# Nanobody design against an Aquimarina acyl carrier protein

The target was an acyl carrier protein from Aquimarina.

Target sequence: MENLLDEIAEIIAPIAECDIADVTPDVNLPNTLGVDSLRGLEIMVMIERKFKVKLSEERLQEMTTPKRIANMITEQL

Starting nanobody, numbered sequentially along the chain: QVQLVESGGGLVQAGGSLRLSCAASGFNFTILIAHWYRQAPGKEREWVAAISGIVDEIHYADSVKGRFTISRDNAKNTVYLQMNSLKPEDTAVYYCNVLVEFESDPVKRYWGQGTQVTVSS

A model of the two together, with the target as the first chain:
Amino acid sequence: MENLLDEIAEIIAPIAECDIADVTPDVNLPNTLGVDSLRGLEIMVMIERKFKVKLSEERLQEMTTPKRIANMITEQL
Amino acid sequence: QVQLVESGGGLVQAGGSLRLSCAASGFNFTILIAHWYRQAPGKEREWVAAISGIVDEIHYADSVKGRFTISRDNAKNTVYLQMNSLKPEDTAVYYCNVLVEFESDPVKRYWGQGTQVTVSS
Repeated sequence: MENLLDEIAEIIAPIAECDIADVTPDVNLPNTLGVDSLRGLEIMVMIERKFKVKLSEERLQEMTTPKRIANMITEQL
Repeated sequence: QVQLVESGGGLVQAGGSLRLSCAASGFNFTILIAHWYRQAPGKEREWVAAISGIVDEIHYADSVKGRFTISRDNAKNTVYLQMNSLKPEDTAVYYCNVLVEFESDPVKRYWGQGTQVTVSS
């Protein structure tokens, strides 16, 4: 889990254009880090590529924190 | 570094078609996701379509669904936008935007210079 959260933060920080230290497990991506739906799509594509999982566009709204993204990834493994 | 060159814009009658191209050139890069945006005079830039370079995911803005088709040719590092059934409200400068991975560098975002599309009634 910690290694997974670190890998997710490495994806999110450059897309959200924020300090990686701000990408904590419970941070609200749209409200605190300003991740809009288009940036969320980019994060989803990077997650799918890195972890070789398939996420549906309908679940983009569920990607509100790095911890929730980690749970979505582990559901697919 | 990556350079983007858009082409294929022009003047067309309503109901017509155009095909835009965005050719990316550079050394040792991979396009992860490509977008088309457009900006009409006096309006904010608006997202049009996206295509993933890896998993073949394609997404469209509601205003262009069924009329526009985004595609890519990885061997040429080129992204296309086929625009059919064009309307005067599609008149805009169309921009290519790509998120790119380099072998040893972090991902970077690049914008093209834009190509003008004008649809006359």

All structures and binding outcomes here are computed predictions, untested by experiment.

## L32Q and S52T

In the binder's CDR1, Leu32 lay against target Met46 and Arg49, while Ser52 in CDR2 only grazed target Val45. Applied to the starting design, L32Q and S52T were predicted to favor binding, and this mutant became the running best.

Gln32 kept leucine's contacts and added a hydrogen bond to Arg49, while Thr52 settled against Val45. An amide suits a charged neighbor and threonine's extra methyl suits a hydrophobic one, so either substitution may have helped.

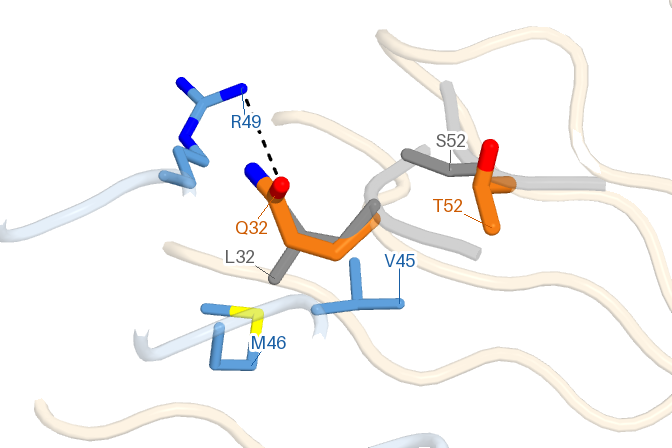
L32Q and S52T near Val45, Met46 and Arg49, with old side chains in gray, new ones in orange and target residues in blue. The close-ups each come from a single predicted structure, whose polar contacts are dashed; only those that persist from model to model count as bonds in the text.

## V55F and R109K

Binder Val55 in CDR2 brushed target Lys54. Arg109 in CDR3 formed a salt bridge with target Glu42, close to the like-charged target Arg39. For V55F with R109K, the model expected binding to fall.

The mutant could not be placed reliably. Lysine keeps the charge but lacks arginine's reach and broad hydrogen-bonding head, which may have mattered, although the phenylalanine could also have been responsible.

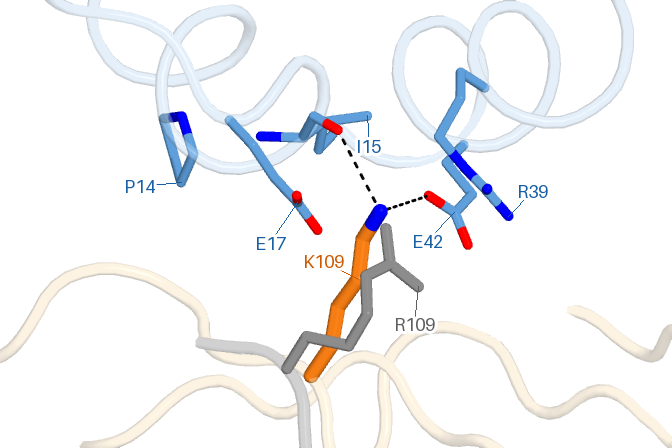
R109K near target Glu17, Arg39 and Glu42.

## T30G and I33Q

In CDR1, binder Thr30 skimmed target Arg49, and Ile33 rested on target Glu42 and Val45. T30G with I33Q gave a much worse predicted binder.

No dependable complex emerged. Glutamine probably suited the nonpolar surface of Val45 less well than isoleucine, and glycine may have loosened the loop.

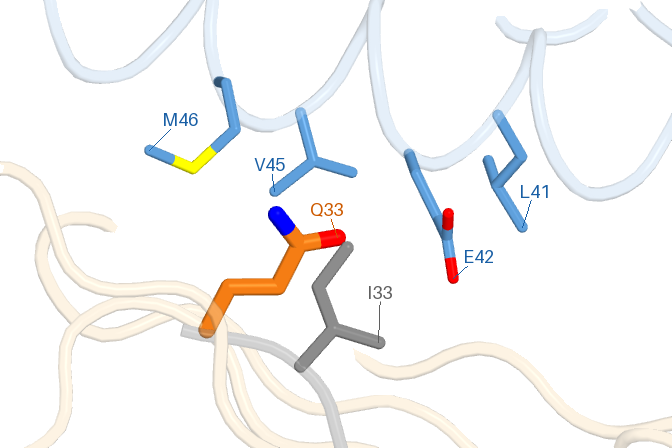
I33Q near target Glu42, Val45 and Met46.

## L99M and R109M

Binder Leu99 in CDR3 sat against target Ile15 and Glu42, the acid that Arg109 bridged. Applied to the running best, L99M and R109M strongly disfavored predicted binding.

The binding mode became uncertain. Methionine at 109 cannot form a salt bridge, a plausible cause, though the more flexible side chain at 99 may have contributed.

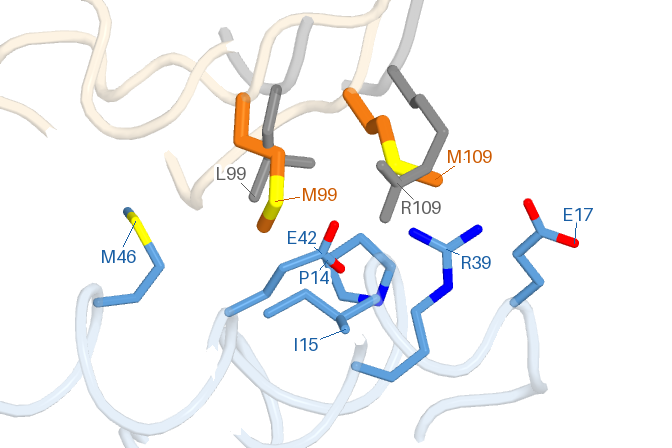
L99M and R109M near target Ile15, Arg39 and Glu42.

## T30S and V55W

Binder Thr30 and Val55 made only glancing contact with target Arg49 and Lys54, respectively. For T30S with V55W, the model expected binding to hold, and the running best stayed in place.

Ser30 still grazed Arg49, Trp55 lay across target Glu48 and Lys54, and binder His59 gained packing against target Glu57. Covering flexible, charged side chains at the rim apparently added little.

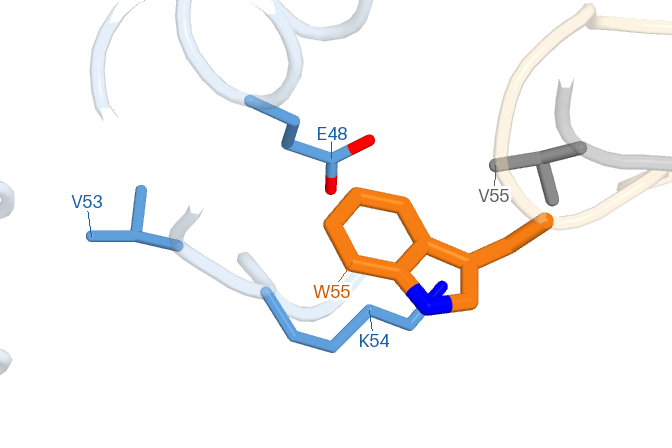
V55W near target Glu48, Val53 and Lys54.

## Q32L and R109H

Binder Gln32 contacted target Met46 and hydrogen-bonded to Arg49, while binder Arg109 paired with target Glu42. The reversion Q32L, combined with R109H, made a worse predicted binder.

The model found no convincing placement. Leucine cannot make glutamine's side-chain hydrogen bond, and histidine is short and mostly uncharged, so both substitutions probably gave up polar interactions.

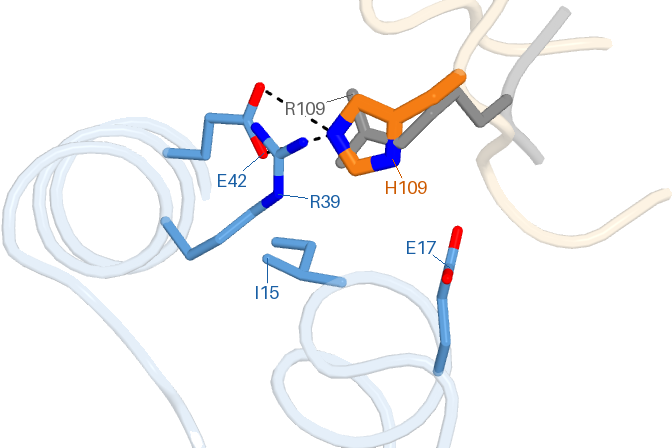
R109H near target Glu17, Arg39 and Glu42.

## L99K and R109L

Binder Leu99 covered target Ile15 and Glu42, and Arg109 supplied Glu42 with a countercharge. Applied to the running best, L99K and R109L were predicted to disfavor binding heavily.

No trustworthy pose resulted. Moving the positive charge to 99 evidently did not replace the arginine, and it may have put a charge beside hydrophobic Ile15.

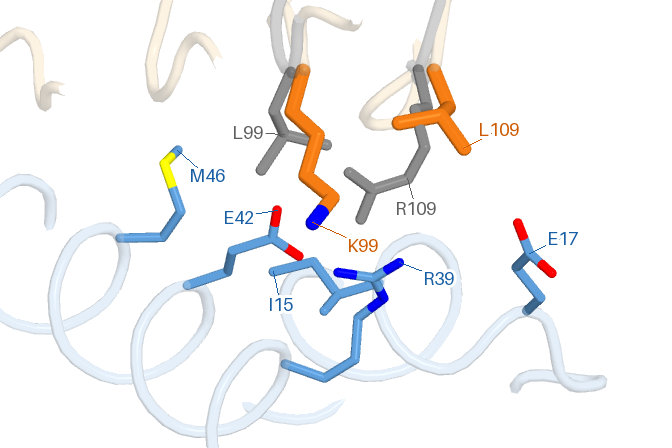
L99K and R109L, laid onto the earlier design's pose, near target Ile15, Arg39 and Glu42.

## I54Y and V55Q

In CDR2, binder Ile54 leaned on target Arg49 and Val55 just reached target Lys54. For I54Y with V55Q, the model expected binding to stay about level, and neither was kept.

Tyr54 traded the Arg49 contact for light touches on target Val45 and Glu48, while Gln55 stayed at the edge of Lys54. This part of the loop seemed to tolerate quite different side chains.

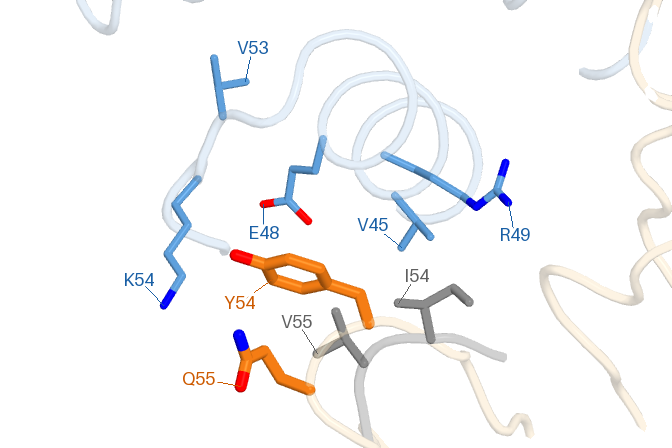
I54Y and V55Q near target Val45, Glu48, Arg49 and Lys54.

## I33H and V107I

Binder Ile33 contacted target Glu42 and Val45, and Val107 in CDR3 lay on target Pro14 and Met46. I33H with V107I yielded a worse binder in the prediction.

The complex was too uncertain to read contacts from. A flat, polar ring at 33 seemed a more disruptive change than one extra carbon at 107, but this mutant could not separate them.

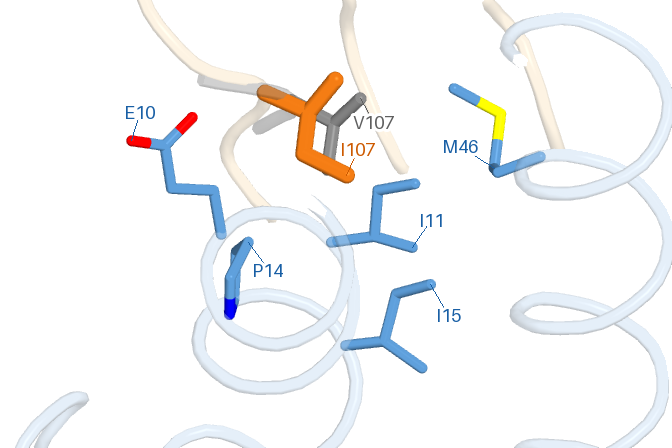
V107I near target Ile11, Pro14, Ile15 and Met46.

## L99Y and R109L

Binder Leu99 adjoined target Ile15 and Glu42, alongside the salt bridge from Arg109 to Glu42. Applied to the running best, L99Y and R109L sharply disfavored modelled binding.

Again there was no reliable fit. Tyrosine may have crowded the site, but every mutant lacking Arg109 had fared worse whatever accompanied it, which pointed toward the arginine's loss.

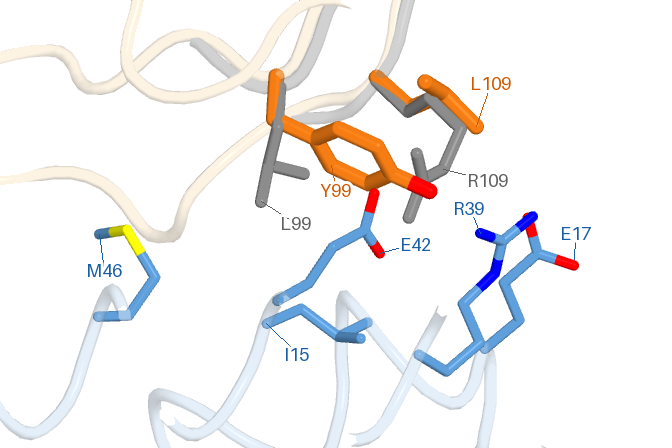
L99Y and R109L, laid onto the earlier design's pose, near target Ile15, Arg39 and Glu42.

## E101T and V107I

In CDR3, binder Glu101 formed a salt bridge with target Arg49, and Val107 touched target Pro14 and Met46. For E101T with V107I, the model expected binding to rise greatly, and the mutant became the running best.

Ile107 kept valine's contacts and also reached target Ile11, probably filling this hydrophobic patch better. Thr101 gave up the salt bridge and lightly touched Met46, so that charge pair was dispensable here. Credit could not be divided, but the result suggested that I33H had caused the earlier setback involving V107I.

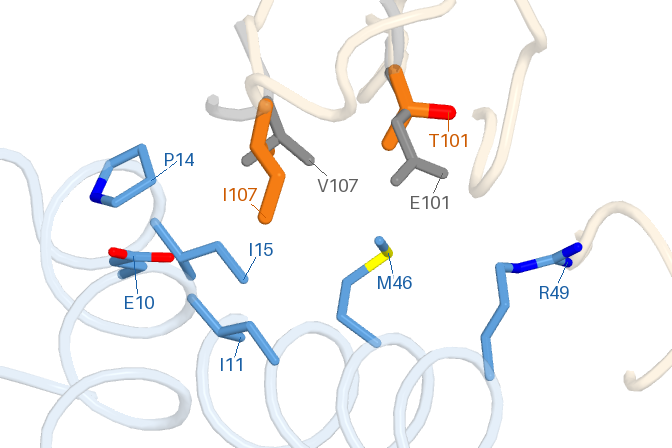
E101T and V107I near target Ile11, Pro14, Met46 and Arg49.

## I33G and I54T

Binder Ile33 still rested on target Glu42 and Val45, while Ile54 now only skirted target Arg49. I33G with I54T produced a far worse predicted binder.

The model could not settle on an arrangement. Since position 54 had tolerated tyrosine, the likelier cause was the gap left by removing the side chain at 33.

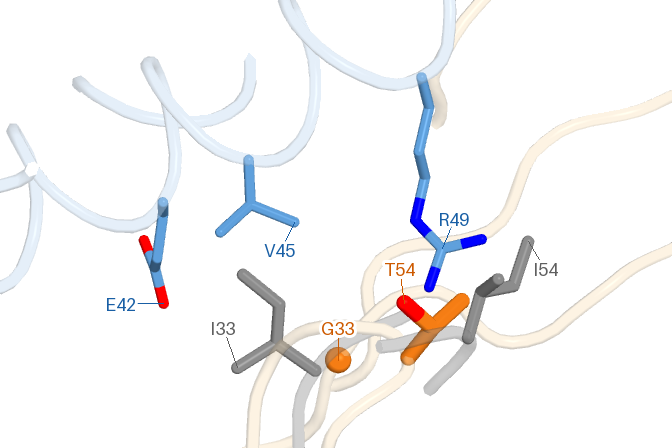
I33G and I54T near target Glu42, Val45 and Arg49.

## I33T and D105T

Binder Ile33 spanned target Glu42 and Val45, whereas Asp105 in CDR3 had no lasting contact with the target. Applied to the running best, I33T and D105T were predicted to disfavor binding strongly.

Thr33 kept Glu42 but lost Val45, and Thr105 made no stable contact. Added packing of binder His59 on target Glu57 and binder Thr101 on target Met46 did not compensate. Threonine is branched like isoleucine but smaller and polar, suggesting that nonpolar reach to Val45 mattered, though losing the charge at 105 may also have counted.

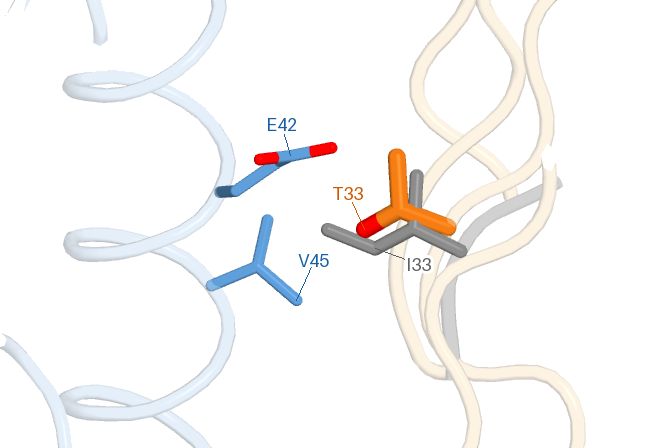
I33T near target Glu42 and Val45.

## I33K and E57A

Binder Ile33 lay over target Glu42 and Val45, and the binder's Glu57 in CDR2 sat near the target's own, like-charged Glu57. For I33K with E57A, the model expected binding to fall steeply.

No credible pose was found. Lysine might in principle pair with Glu42, and alanine removes a repulsion, but neither apparently made up for losing isoleucine's hydrophobic fit.

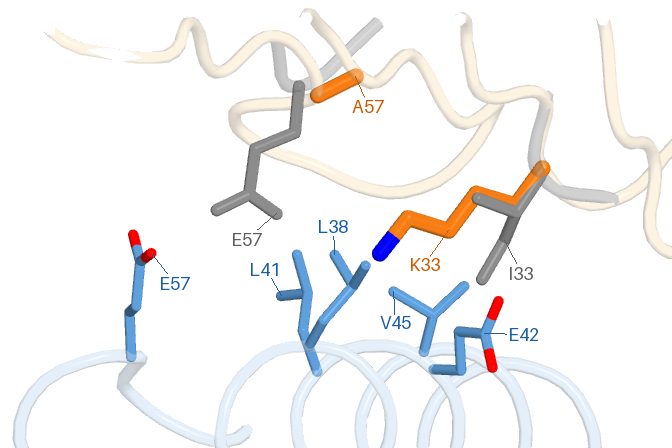
I33K and E57A, laid onto the earlier design's pose, near target Glu42, Val45 and Glu57.

## L99I and P106S

In CDR3, binder Leu99 now touched target Ile15, Glu42 and Met46, while Pro106 had no persistent target contact. L99I with P106S gave a better predicted binder, which became the running best.

Ile99 retained only Glu42, and Ser106 made no steady contact. Elsewhere, binder Ile33 gained target Met46, framework Tyr37 gained target Leu38, and binder Arg109 formed a salt bridge with target Glu17. The benefit was probably indirect, with altered branching or a freer backbone letting the binder seat differently.

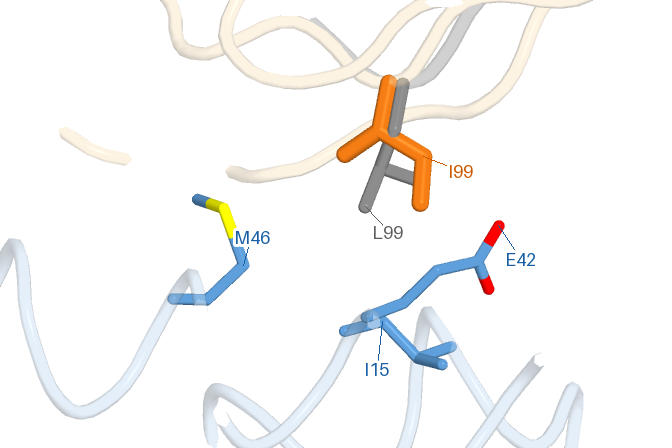
L99I near target Ile15, Glu42 and Met46.

## D105P and I107L

Binder Asp105 now formed salt bridges with target Arg49 and Lys50, and Ile107 covered target Ile11, Pro14 and Met46. Applied to the running best, D105P and I107L disfavored predicted binding.

Pro105 lost the salt bridges, while Leu107 kept isoleucine's contacts and, along with binder Ile99, reached target Ile15. Binder Gln32 and Thr52 gained backbone hydrogen bonds with Arg49, but Gln32 lost its packing there. Binder Glu57 lost both a salt bridge to target Lys54 and its repulsion with target Glu57. The lost charge pairs, or proline's rigidity, may have outweighed the gains.

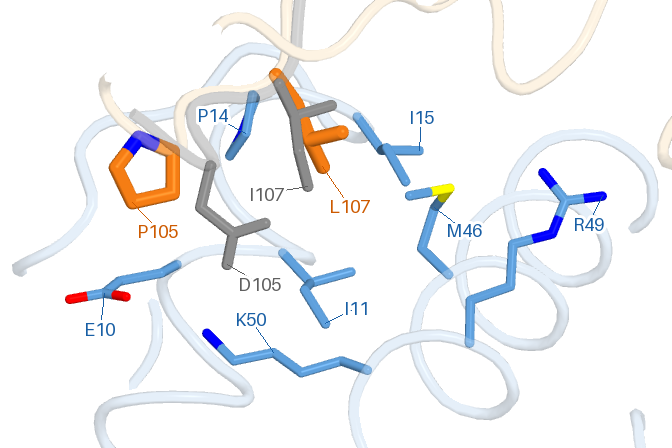
D105P and I107L near target Ile11, Pro14, Ile15, Met46, Arg49 and Lys50.

## V55Q and E57S

Binder Val55 no longer held a target contact. Binder Glu57 paired with target Lys54 but lay near target Glu48 and Glu57. For V55Q with E57S, the model expected binding to remain much the same, and the mutant was not adopted.

Gln55 made no lasting contact, Ser57 hydrogen-bonded to target Glu57, and binder Tyr37 lost target Leu38. The relieved repulsion and new hydrogen bond probably balanced the losses.

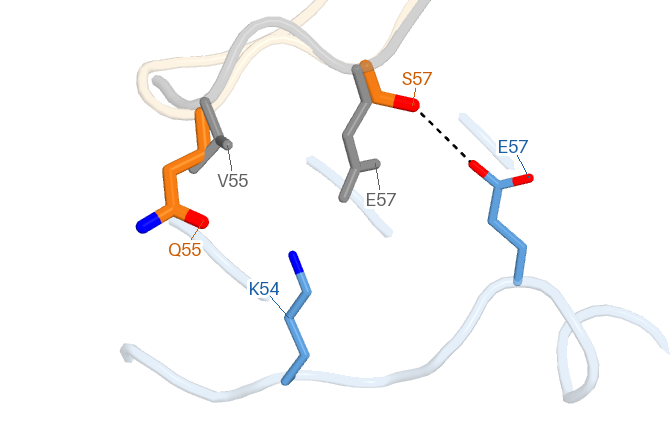
V55Q and E57S near target Lys54 and Glu57.

## The overall best

The best design carried L32Q, S52T, L99I, E101T, P106S and V107I. It had a confidently modelled interface and was predicted to bind far better than the start.

Final sequence: QVQLVESGGGLVQAGGSLRLSCAASGFNFTIQIAHWYRQAPGKEREWVAAITGIVDEIHYADSVKGRFTISRDNAKNTVYLQMNSLKPEDTAVYYCNVIVTFESDSIKRYWGQGTQVTVSS

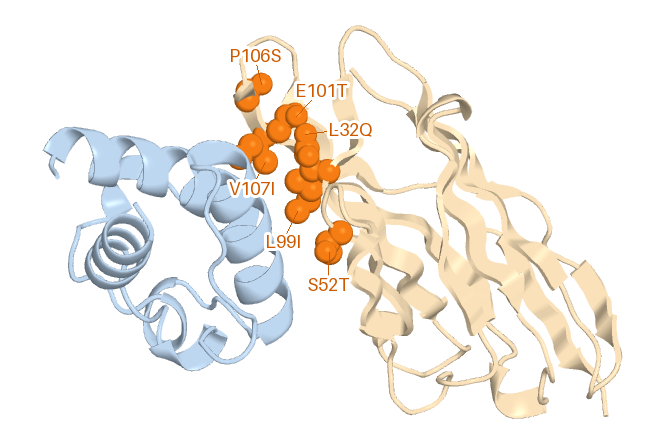
The final complex, with the target in pale blue, the binder in pale orange and side chains that differ from the start as orange spheres.

## What this target wants from a binder

The predictions favored hydrophobic cover for the target's helices: binder Ile33 against Glu42, Val45 and Met46, and binder Ile107 against Ile11, Pro14 and Met46. The binder's Gln32, Thr52, Ile99 and Thr101 filled in around them with modest, uncharged side chains. Its unchanged Tyr37 and Trp47 covered target Leu38, while His35 and His59 hydrogen-bonded to target Glu42 and Glu57, respectively.

They also favored keeping binder Arg109 opposite target Glu17 and Glu42, despite nearby Arg39, and binder Asp105 opposite target Arg49 and Lys50. An acid at binder position 101 was unnecessary.

Replacing Arg109, or making position 33 small, polar or charged, always accompanied worse predicted binding and appears best avoided, although no substitution was tested alone. Extra bulk at binder positions 54 and 55 brought no predicted gain.